# Substitutions in a minibinder against a bacterial PAS domain-containing protein

The target was a bacterial PAS domain-containing protein, or possibly one domain of it.

Target sequence: MLDGMTEQIVRIMYENLPVEIMVIDAEDEIISWNKHDTRLFKRPMTAMGIDFRTYHPADSFAKAEQVIFEMKQGRRDKASFWFDLKIDTNSTERKVLVEFYALRDYNGKYLGCMQCTQDIEDIRHVQGEQRLSEDPRYESLRSVG

Starting binder, 77 residues: MSEADIALAKEMWKIYKKLLERIFEHGFDDLGSDLAIAFFNLYMALKNGEIDGEEARRRFNEMMAEYRRRFEEAKGQ

Folding the sequences together gives this model.
């Protein structure tokens, strides 16, 4: 139940979250993602229902397998890691944060996993404060801490 | 990848995951990591067109036989 939210508002909100989301079910199949046009890790429409390992980065594959296993066993609810990635034609590396969150029903049964990805390069350099009353151009940045 | 390669990959994922879960359940984390790496390399070779489906199936069967053997050896120690 989403309180007073319409289905349209939920879909627009999901698409516009400042976090790149991909969701797998308990069978490891991809069932949803947001930000269809702006993702760092593109997902074609044919990815729906496919095992997420088809699209997984090579250099963390073994660790990801262990994380998912631990989540299925109920021993882990979250994992976080970060790495440098060349994501534009400038070949400039950017720091990317990836997090896994186990999705569980109210009885603790594993329903799947939500993968959250953020380009944090600009945020990790933020210093000091910029408050809303001083400069409204700050809307696209996230404050750390 | 062709439709046949996609179907093969789905079958391989199911079989591989079953063994991997058993290995991790026994606490054999290094063995499980080795299997995951071996499988990933095989899958990428198929996905990138470096091998065809017939060769992928052959290598997969050899890989699974080897890791089942190592799993049984690890349980016996």
């Amino acid at each position: 139940m989403l309180d007073g939210m319409t289905e349209q508002i939920v879909r627009i909100m999901y698409e516009n979250l400042p976090v790149e989301i991909m969701v797998i079910d308990a069978e490891d199949e991809i069932i949803s993602w947001n930000k269809h046009d702006t993702r760092l890790f593109k997902r074609p429409m044919t990815a729906m229902g496919i095992d997420f390992r088809t699209y997984h980065p090579a250099d963390s594959f073994a660790k990801a397998e262990q994380v998912i296993f631990e989540m299925k066993q109920g021993r882990r609810d979250k994992a976080s890691f970060w790495f440098d990635l060349k994501i534009d034609t400038n070949s400039t590396e950017r720091k990317v944060l990836v997090e896994f969150y186990a999705l569980r029903d109210y009885n603790g049964k594993y329903l799947g996993c939500m993968q959250c990805t953020q380009d944090i390069e600009d945020i990790r350099h933020v210093q000091g404060e910029q408050r809303l009353s001083e400069d409204p151009r700050y809307e696209s940045l996230r404050s750390v801490g | 990848m062709s439709e046949a390669d996609i179907a093969l990959a789905k079958e391989m994922w199911k079989i591989y995951k079953k063994l991997l879960e058993r290995i991790f359940e026994h606490g054999f984390d290094d063995l499980g990591s080795d299997l995951a790496i071996a499988f990933f390399n095989l899958y990428m070779a198929l996905k990138n067109g470096e091998i065809d489906g017939e060769e992928a199936r052959r290598r997969f069967n050899e890989m699974m036989a080897e890791y089942r053997r190592r799993f049984e050896e690890a349980k016996g120690q």

The site on the target combined a helical surface bearing Phe61, Ala62, Glu65, Gln66 and Phe69 with the stretch from Ile50 to Ala58 and the acidic pair Glu27 and Asp28. The binder faced it with helices 1 and 2. All structures and binding effects described here were computed, not measured. Each mutant was made from the parent, meaning the best binder up to that point, and compared with it.

1. Glu25Asp+Tyr43Phe left predicted binding about level and was not kept. The shorter acid on helix 1 still lay against target Phe69. On helix 2, Phe43 stayed against target Thr54 but lacked the tyrosine's hydrogen bond to it, suggesting that this bond contributed little.

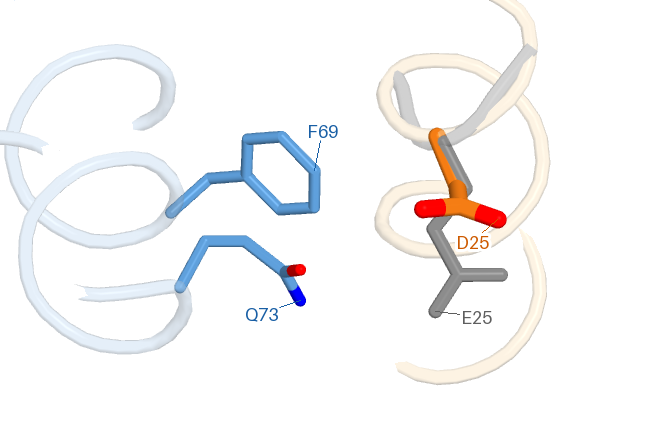
Glu25Asp is shown with the old side chain in gray, the new one in orange, and target Phe69 and Gln73 in blue. The close-ups each come from a single predicted structure, whose polar contacts are dashed; some don't hold up in repeat predictions, and the text doesn't count them.

2. Lys17Met+Leu20Ile+Phe24Ala gave a large predicted loss. In the parent's helix 1, Lys17 formed salt bridges with target Asp28 and Asp51, Leu20 touched target Glu65, and Phe24 covered target Glu65, Gln66 and Phe69. The mutant could not be placed reliably, plausibly because it lacked both a complementary charge and a broad ring.

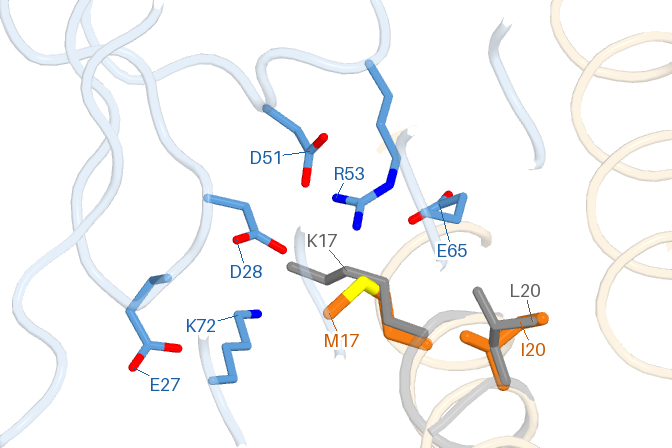
Lys17Met and Leu20Ile are overlaid on the parent's pose near target Asp28, Asp51, Arg53 and Glu65.

3. Leu20Phe+Glu25Val+Asp29Leu came out far behind in the prediction, with no dependable binding mode. Leucine could not reproduce the hydrogen bond from Asp29, on helix 2, to target Gln66. Phe20 may also have crowded target Glu65, and Val25 altered a contact with target Phe69, so the cause was not isolated.

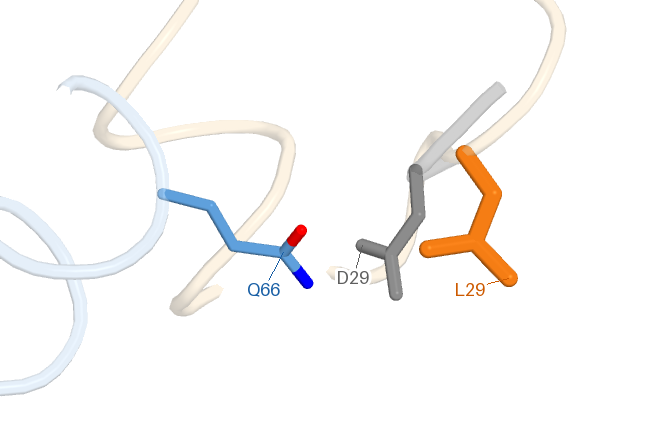
Asp29Leu is overlaid on the parent's pose beside target Gln66.

4. Tyr16Val made no appreciable difference to predicted binding, and the parent stayed. Tyr16 on helix 1 had hydrogen-bonded to target Glu65, whereas valine made no lasting contact. The binder shifted: Trp13 left target Asp51 and met Glu65, Ile37 reached target Ala58, and Lys17 lost its salt bridge to target Asp51. The new packing may have offset the lost polar contacts.

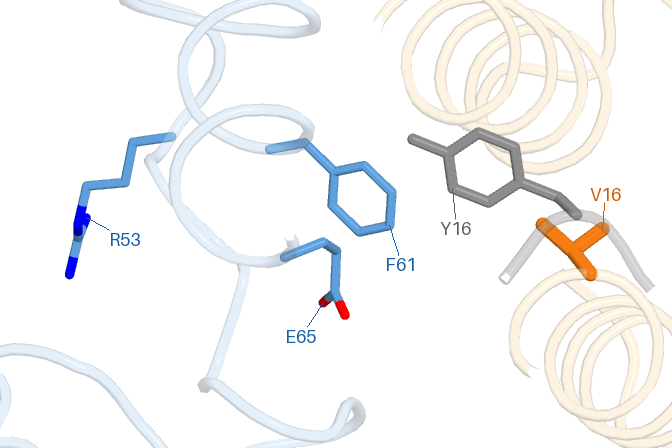
Tyr16Val is shown with target Arg53, Phe61 and Glu65.

5. Tyr16Ile+Phe24Gln+Tyr43Asp was predicted to weaken binding greatly and left the pose uncertain. It removed three rings, which had rested on target Glu65, Phe69 and Thr54 respectively. Since position 16 had tolerated valine, the polar replacements at 24 and 43 were the likelier causes.

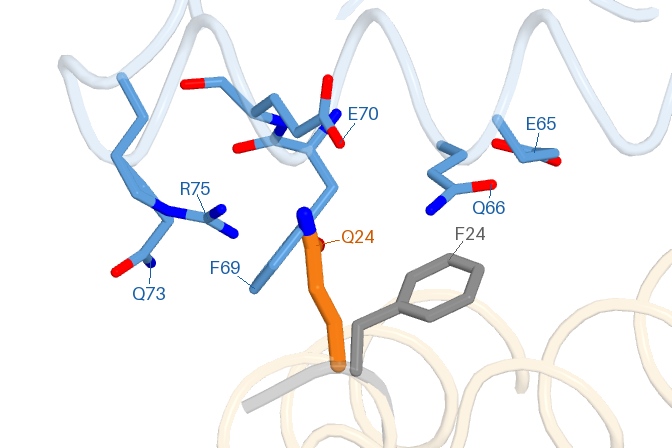
Phe24Gln is overlaid on the parent's pose near target Glu65, Gln66 and Phe69.

6. Leu20Lys+Glu21Leu+Phe40Leu produced a predicted loss, without a trustworthy model of the complex. Phe40 on helix 2 had sat against target Ala58 and Phe61, and leucine may have filled that space less well. Putting lysine near target Glu65 and replacing Glu21, which only grazed target Phe69 and Lys72, had effects that could not be separated from this.

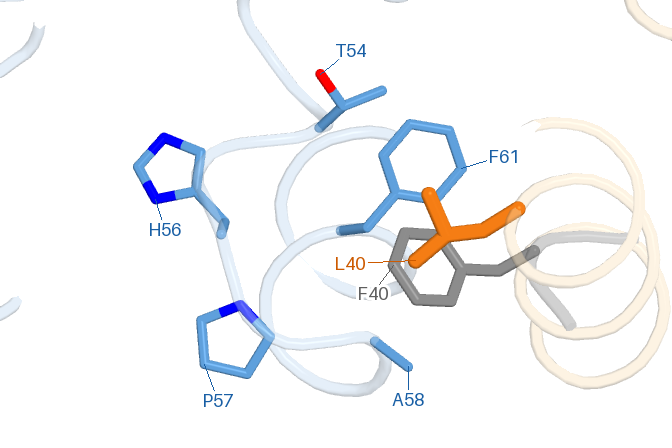
Phe40Leu is shown with target His56, Pro57, Ala58 and Phe61.

7. Phe24Leu came out behind in the prediction. This substitution alone was enough to leave the binder without a reliable placement. Leucine preserved hydrophobicity, so the surface formed by target Glu65, Gln66 and Phe69 appeared to need the size or flat aromatic face of phenylalanine.

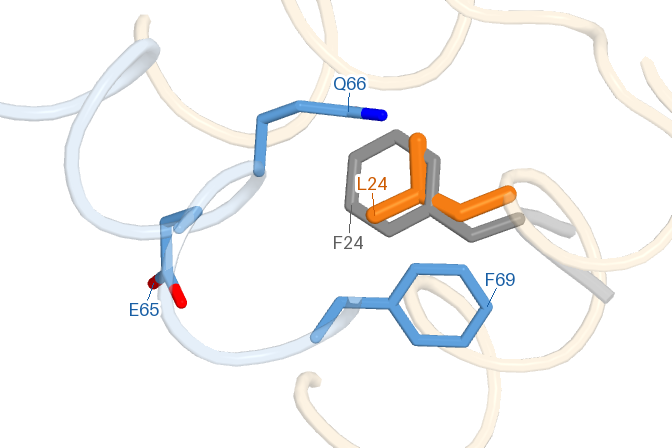
Phe24Leu appears beside target Glu65, Gln66 and Phe69.

8. Ser33Asn+Ala36Met led to a large predicted loss and an unresolved pose. On helix 2, Ala36 had fitted against target Phe61 and Ala62, while Ser33 only brushed the latter. Small side chains let helices approach closely, and enlarging these two probably held the surfaces apart.

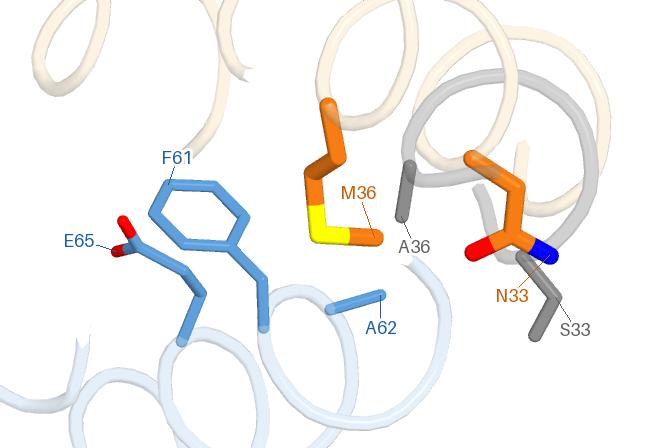
Ala36Met and Ser33Asn are shown with target Phe61, Ala62 and Glu65.

9. Lys17Leu+Phe24Ile+Tyr43Val fell far behind the parent in the prediction. No convincing complex emerged, but the new side chains could supply neither the salt bridges to target Asp28 and Asp51 nor the hydrogen bond to target Thr54. Loss of the Phe24 ring probably contributed too, as in mutant 7.

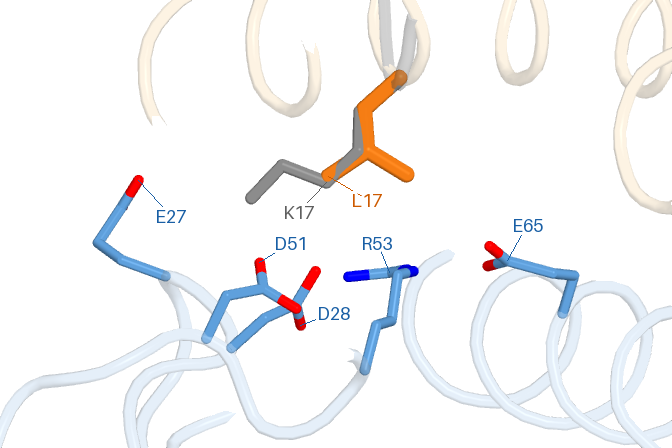
Lys17Leu is overlaid on the parent's pose near target Glu27, Asp28, Asp51 and Arg53.

10. Glu21Thr+Glu25Ile was predicted to weaken binding sharply, and its placement was uncertain. The two glutamates had made only modest contact around target Phe69, which did not explain so large an effect. Their charge may have suited nearby target Lys72, or two beta-branched residues may have destabilized helix 1.

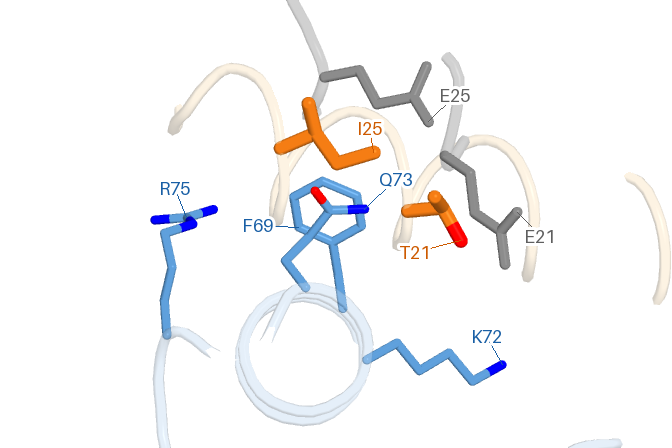
Glu25Ile and Glu21Thr are overlaid on the parent's pose near target Phe69, Lys72, Gln73 and Arg75.

11. Phe40Tyr+Met63Leu gave a predicted gain and became the parent. Tyr40 kept the ring's contacts with target Ala58 and Phe61, added packing against Pro57, and hydrogen-bonded to the target backbone at His56 and Ala58. Loops often leave backbone groups free to pair with a hydroxyl, which made this the likely explanation. Position 63 on helix 3 had no persistent target contact before or after, although its share was not tested separately.

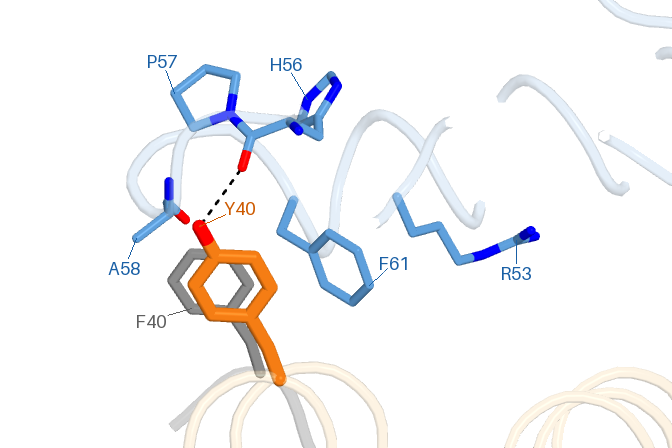
Phe40Tyr is shown with target His56, Pro57, Ala58 and Phe61.

12. Glu25Arg+Ala36Arg brought a large predicted loss, with no credible pose. Arginine was probably too long for the space against target Phe61 and Ala62, as methionine had seemed to be. The charge reversal beside target Phe69 may have added to the cost.

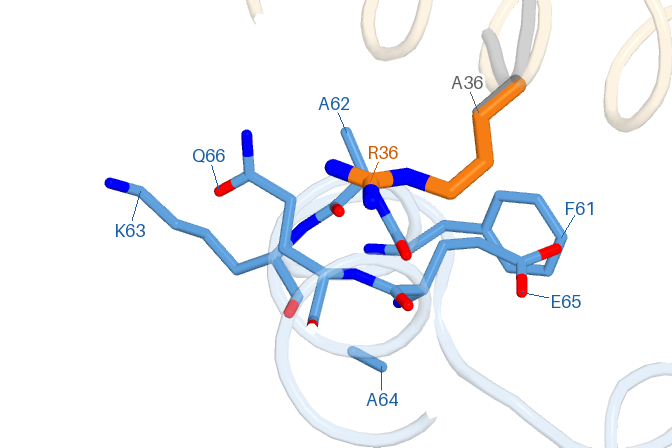
Ala36Arg is overlaid on the parent's pose near target Phe61, Ala62, Glu65 and Gln66.

13. Trp13Ile+Asn41Glu+Arg57Lys came out ahead in the prediction, and all three substitutions were carried forward. Trp13 on helix 1 had touched target Asp51, Arg53 and Phe61, while the smaller isoleucine reached only Asp51. Binder positions 41 and 57 made no regular target contact in either form, and Lys17 now lay near the like charge of target Lys72. These contacts did not account for the gain.

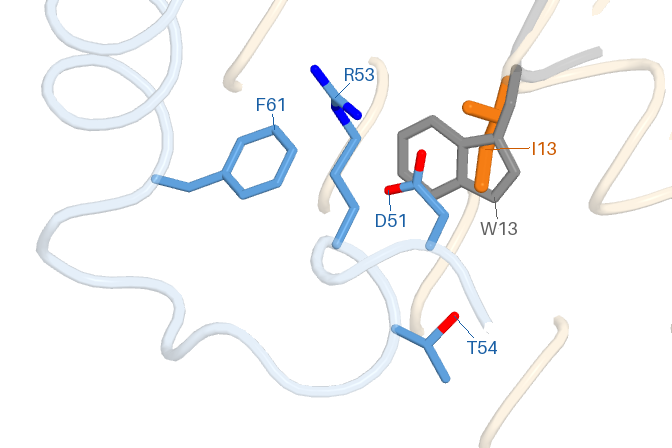
Trp13Ile appears with target Asp51, Arg53, Thr54 and Phe61.

14. Met12Leu was predicted to strengthen binding and joined the parent. Neither side chain made sustained contact with the target, so the effect was presumably indirect. Leucine is less flexible than methionine and may have steadied helix 1 within the binder.

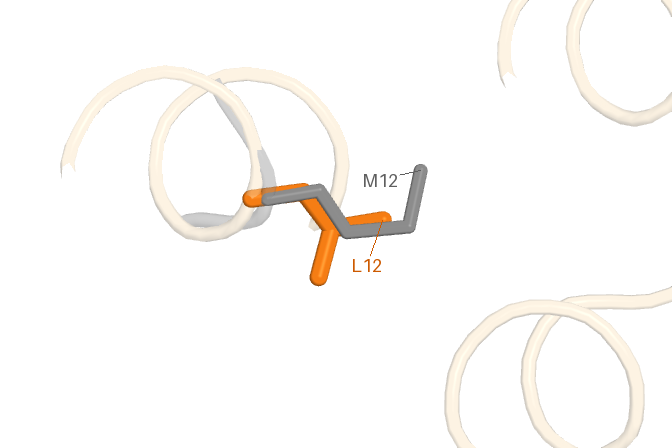
Met12Leu is shown with no target residue close enough to be drawn.

15. Ile6Tyr+Met44Phe resulted in a predicted loss. Position 6 on helix 1 exchanged a faint contact with target Ile50 for one with Thr54. On helix 2, Phe44 lost methionine's light touch on target Arg53 and Thr54, and Lys47 stopped packing against that threonine. Although Ile13 gained contact with target Arg53, the larger rings may have disturbed the fit at this end of the site.

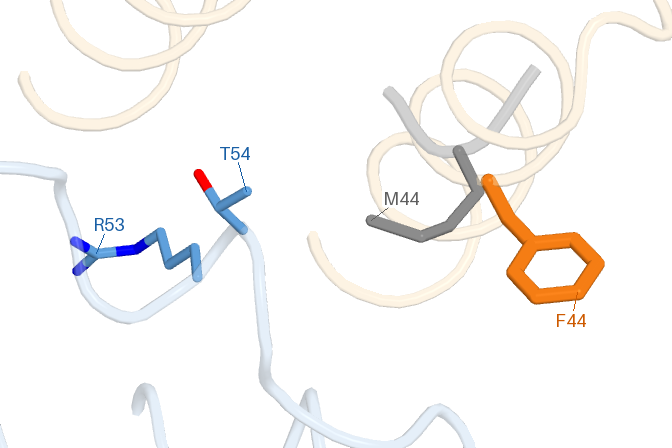
Met44Phe is shown with target Arg53 and Thr54.

16. Leu20His+Tyr40Phe finished far behind in the prediction and could not be positioned with confidence. Removing the hydroxyl ruled out its hydrogen bonds to the target backbone at His56 and Ala58. However, the starting binder had held a defined pose with Phe40, so histidine in place of the leucine against target Glu65 probably mattered as well.

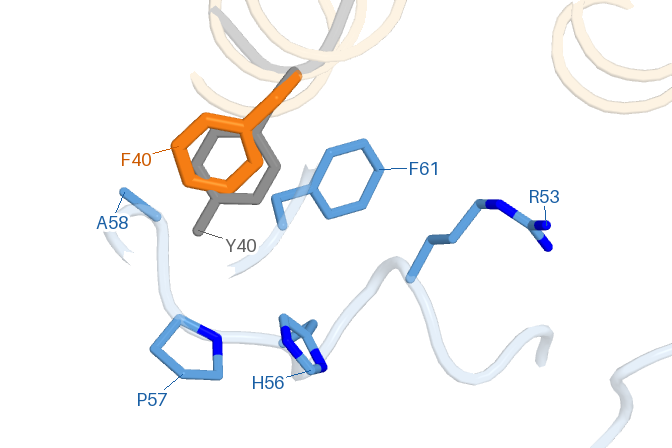
Tyr40Phe is overlaid on the parent's pose near target His56, Pro57, Ala58 and Phe61.

17. Leu20Arg+Phe24Asp+Ala36Val caused a large predicted loss and left no clear binding mode. Aspartate replaced the ring with a charge likely to repel target Glu65. Arginine put a long polar chain where leucine had packed on that same residue, and valine may have crowded target Phe61 and Ala62.

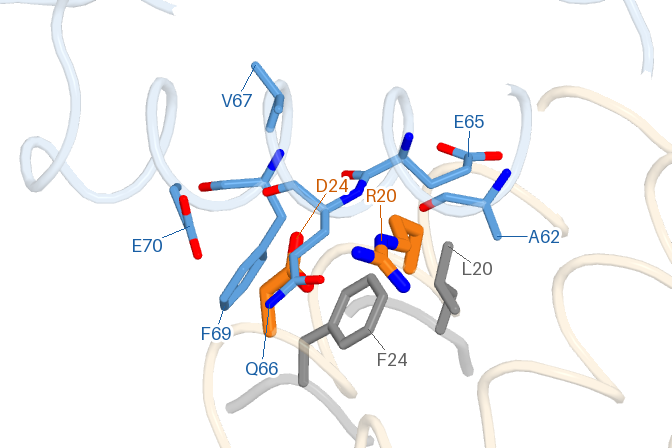
Phe24Asp and Leu20Arg are overlaid on the parent's pose near target Glu65, Gln66 and Phe69.

The best design was mutant 14, which carried Met12Leu+Trp13Ile+Phe40Tyr+Asn41Glu+Arg57Lys+Met63Leu. It came out far ahead of the starting binder in the prediction, with a confidently modelled interface.

Final sequence: MSEADIALAKELIKIYKKLLERIFEHGFDDLGSDLAIAFYELYMALKNGEIDGEEAKRRFNELMAEYRRRFEEAKGQ

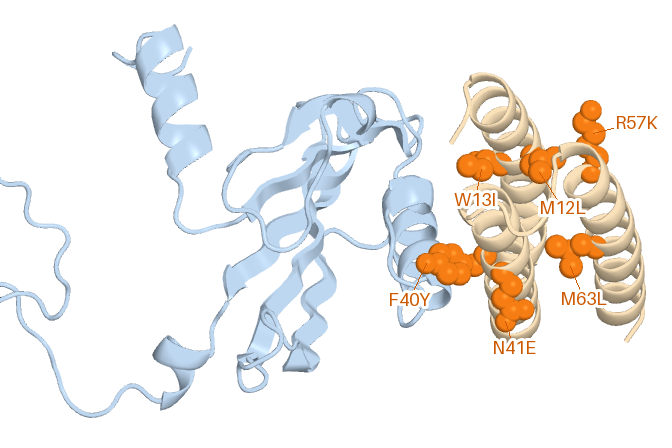
The final complex is shown with the target in pale blue, the binder in pale orange, and side chains that differ from the start as orange spheres.

Against this target, the predictions favored two aromatic anchors on the binder: Phe24 across target Glu65, Gln66 and Phe69, and Tyr40 against target Phe61, with its hydroxyl reaching the backbone of the target's His56 to Ala58 loop. They also favored keeping a small Ala36 against target Phe61 and Ala62, an aliphatic Leu20 against target Glu65, a positive Lys17 by target Asp28, Asp29 bonded to target Gln66, and acids at binder positions 21 and 25. Apart from Phe24, these preferences rested on combined substitutions.

The hydrogen bonds of binder Tyr16 and Tyr43 appeared dispensable, position 13 did not need a large ring, and leucine was preferred to methionine at position 12, away from the interface. The changes to avoid, according to the predictions, were replacing Phe24, even with leucine, and combinations that enlarged Ala36, replaced Leu20, or removed the charge of Lys17 or the acid at position 25.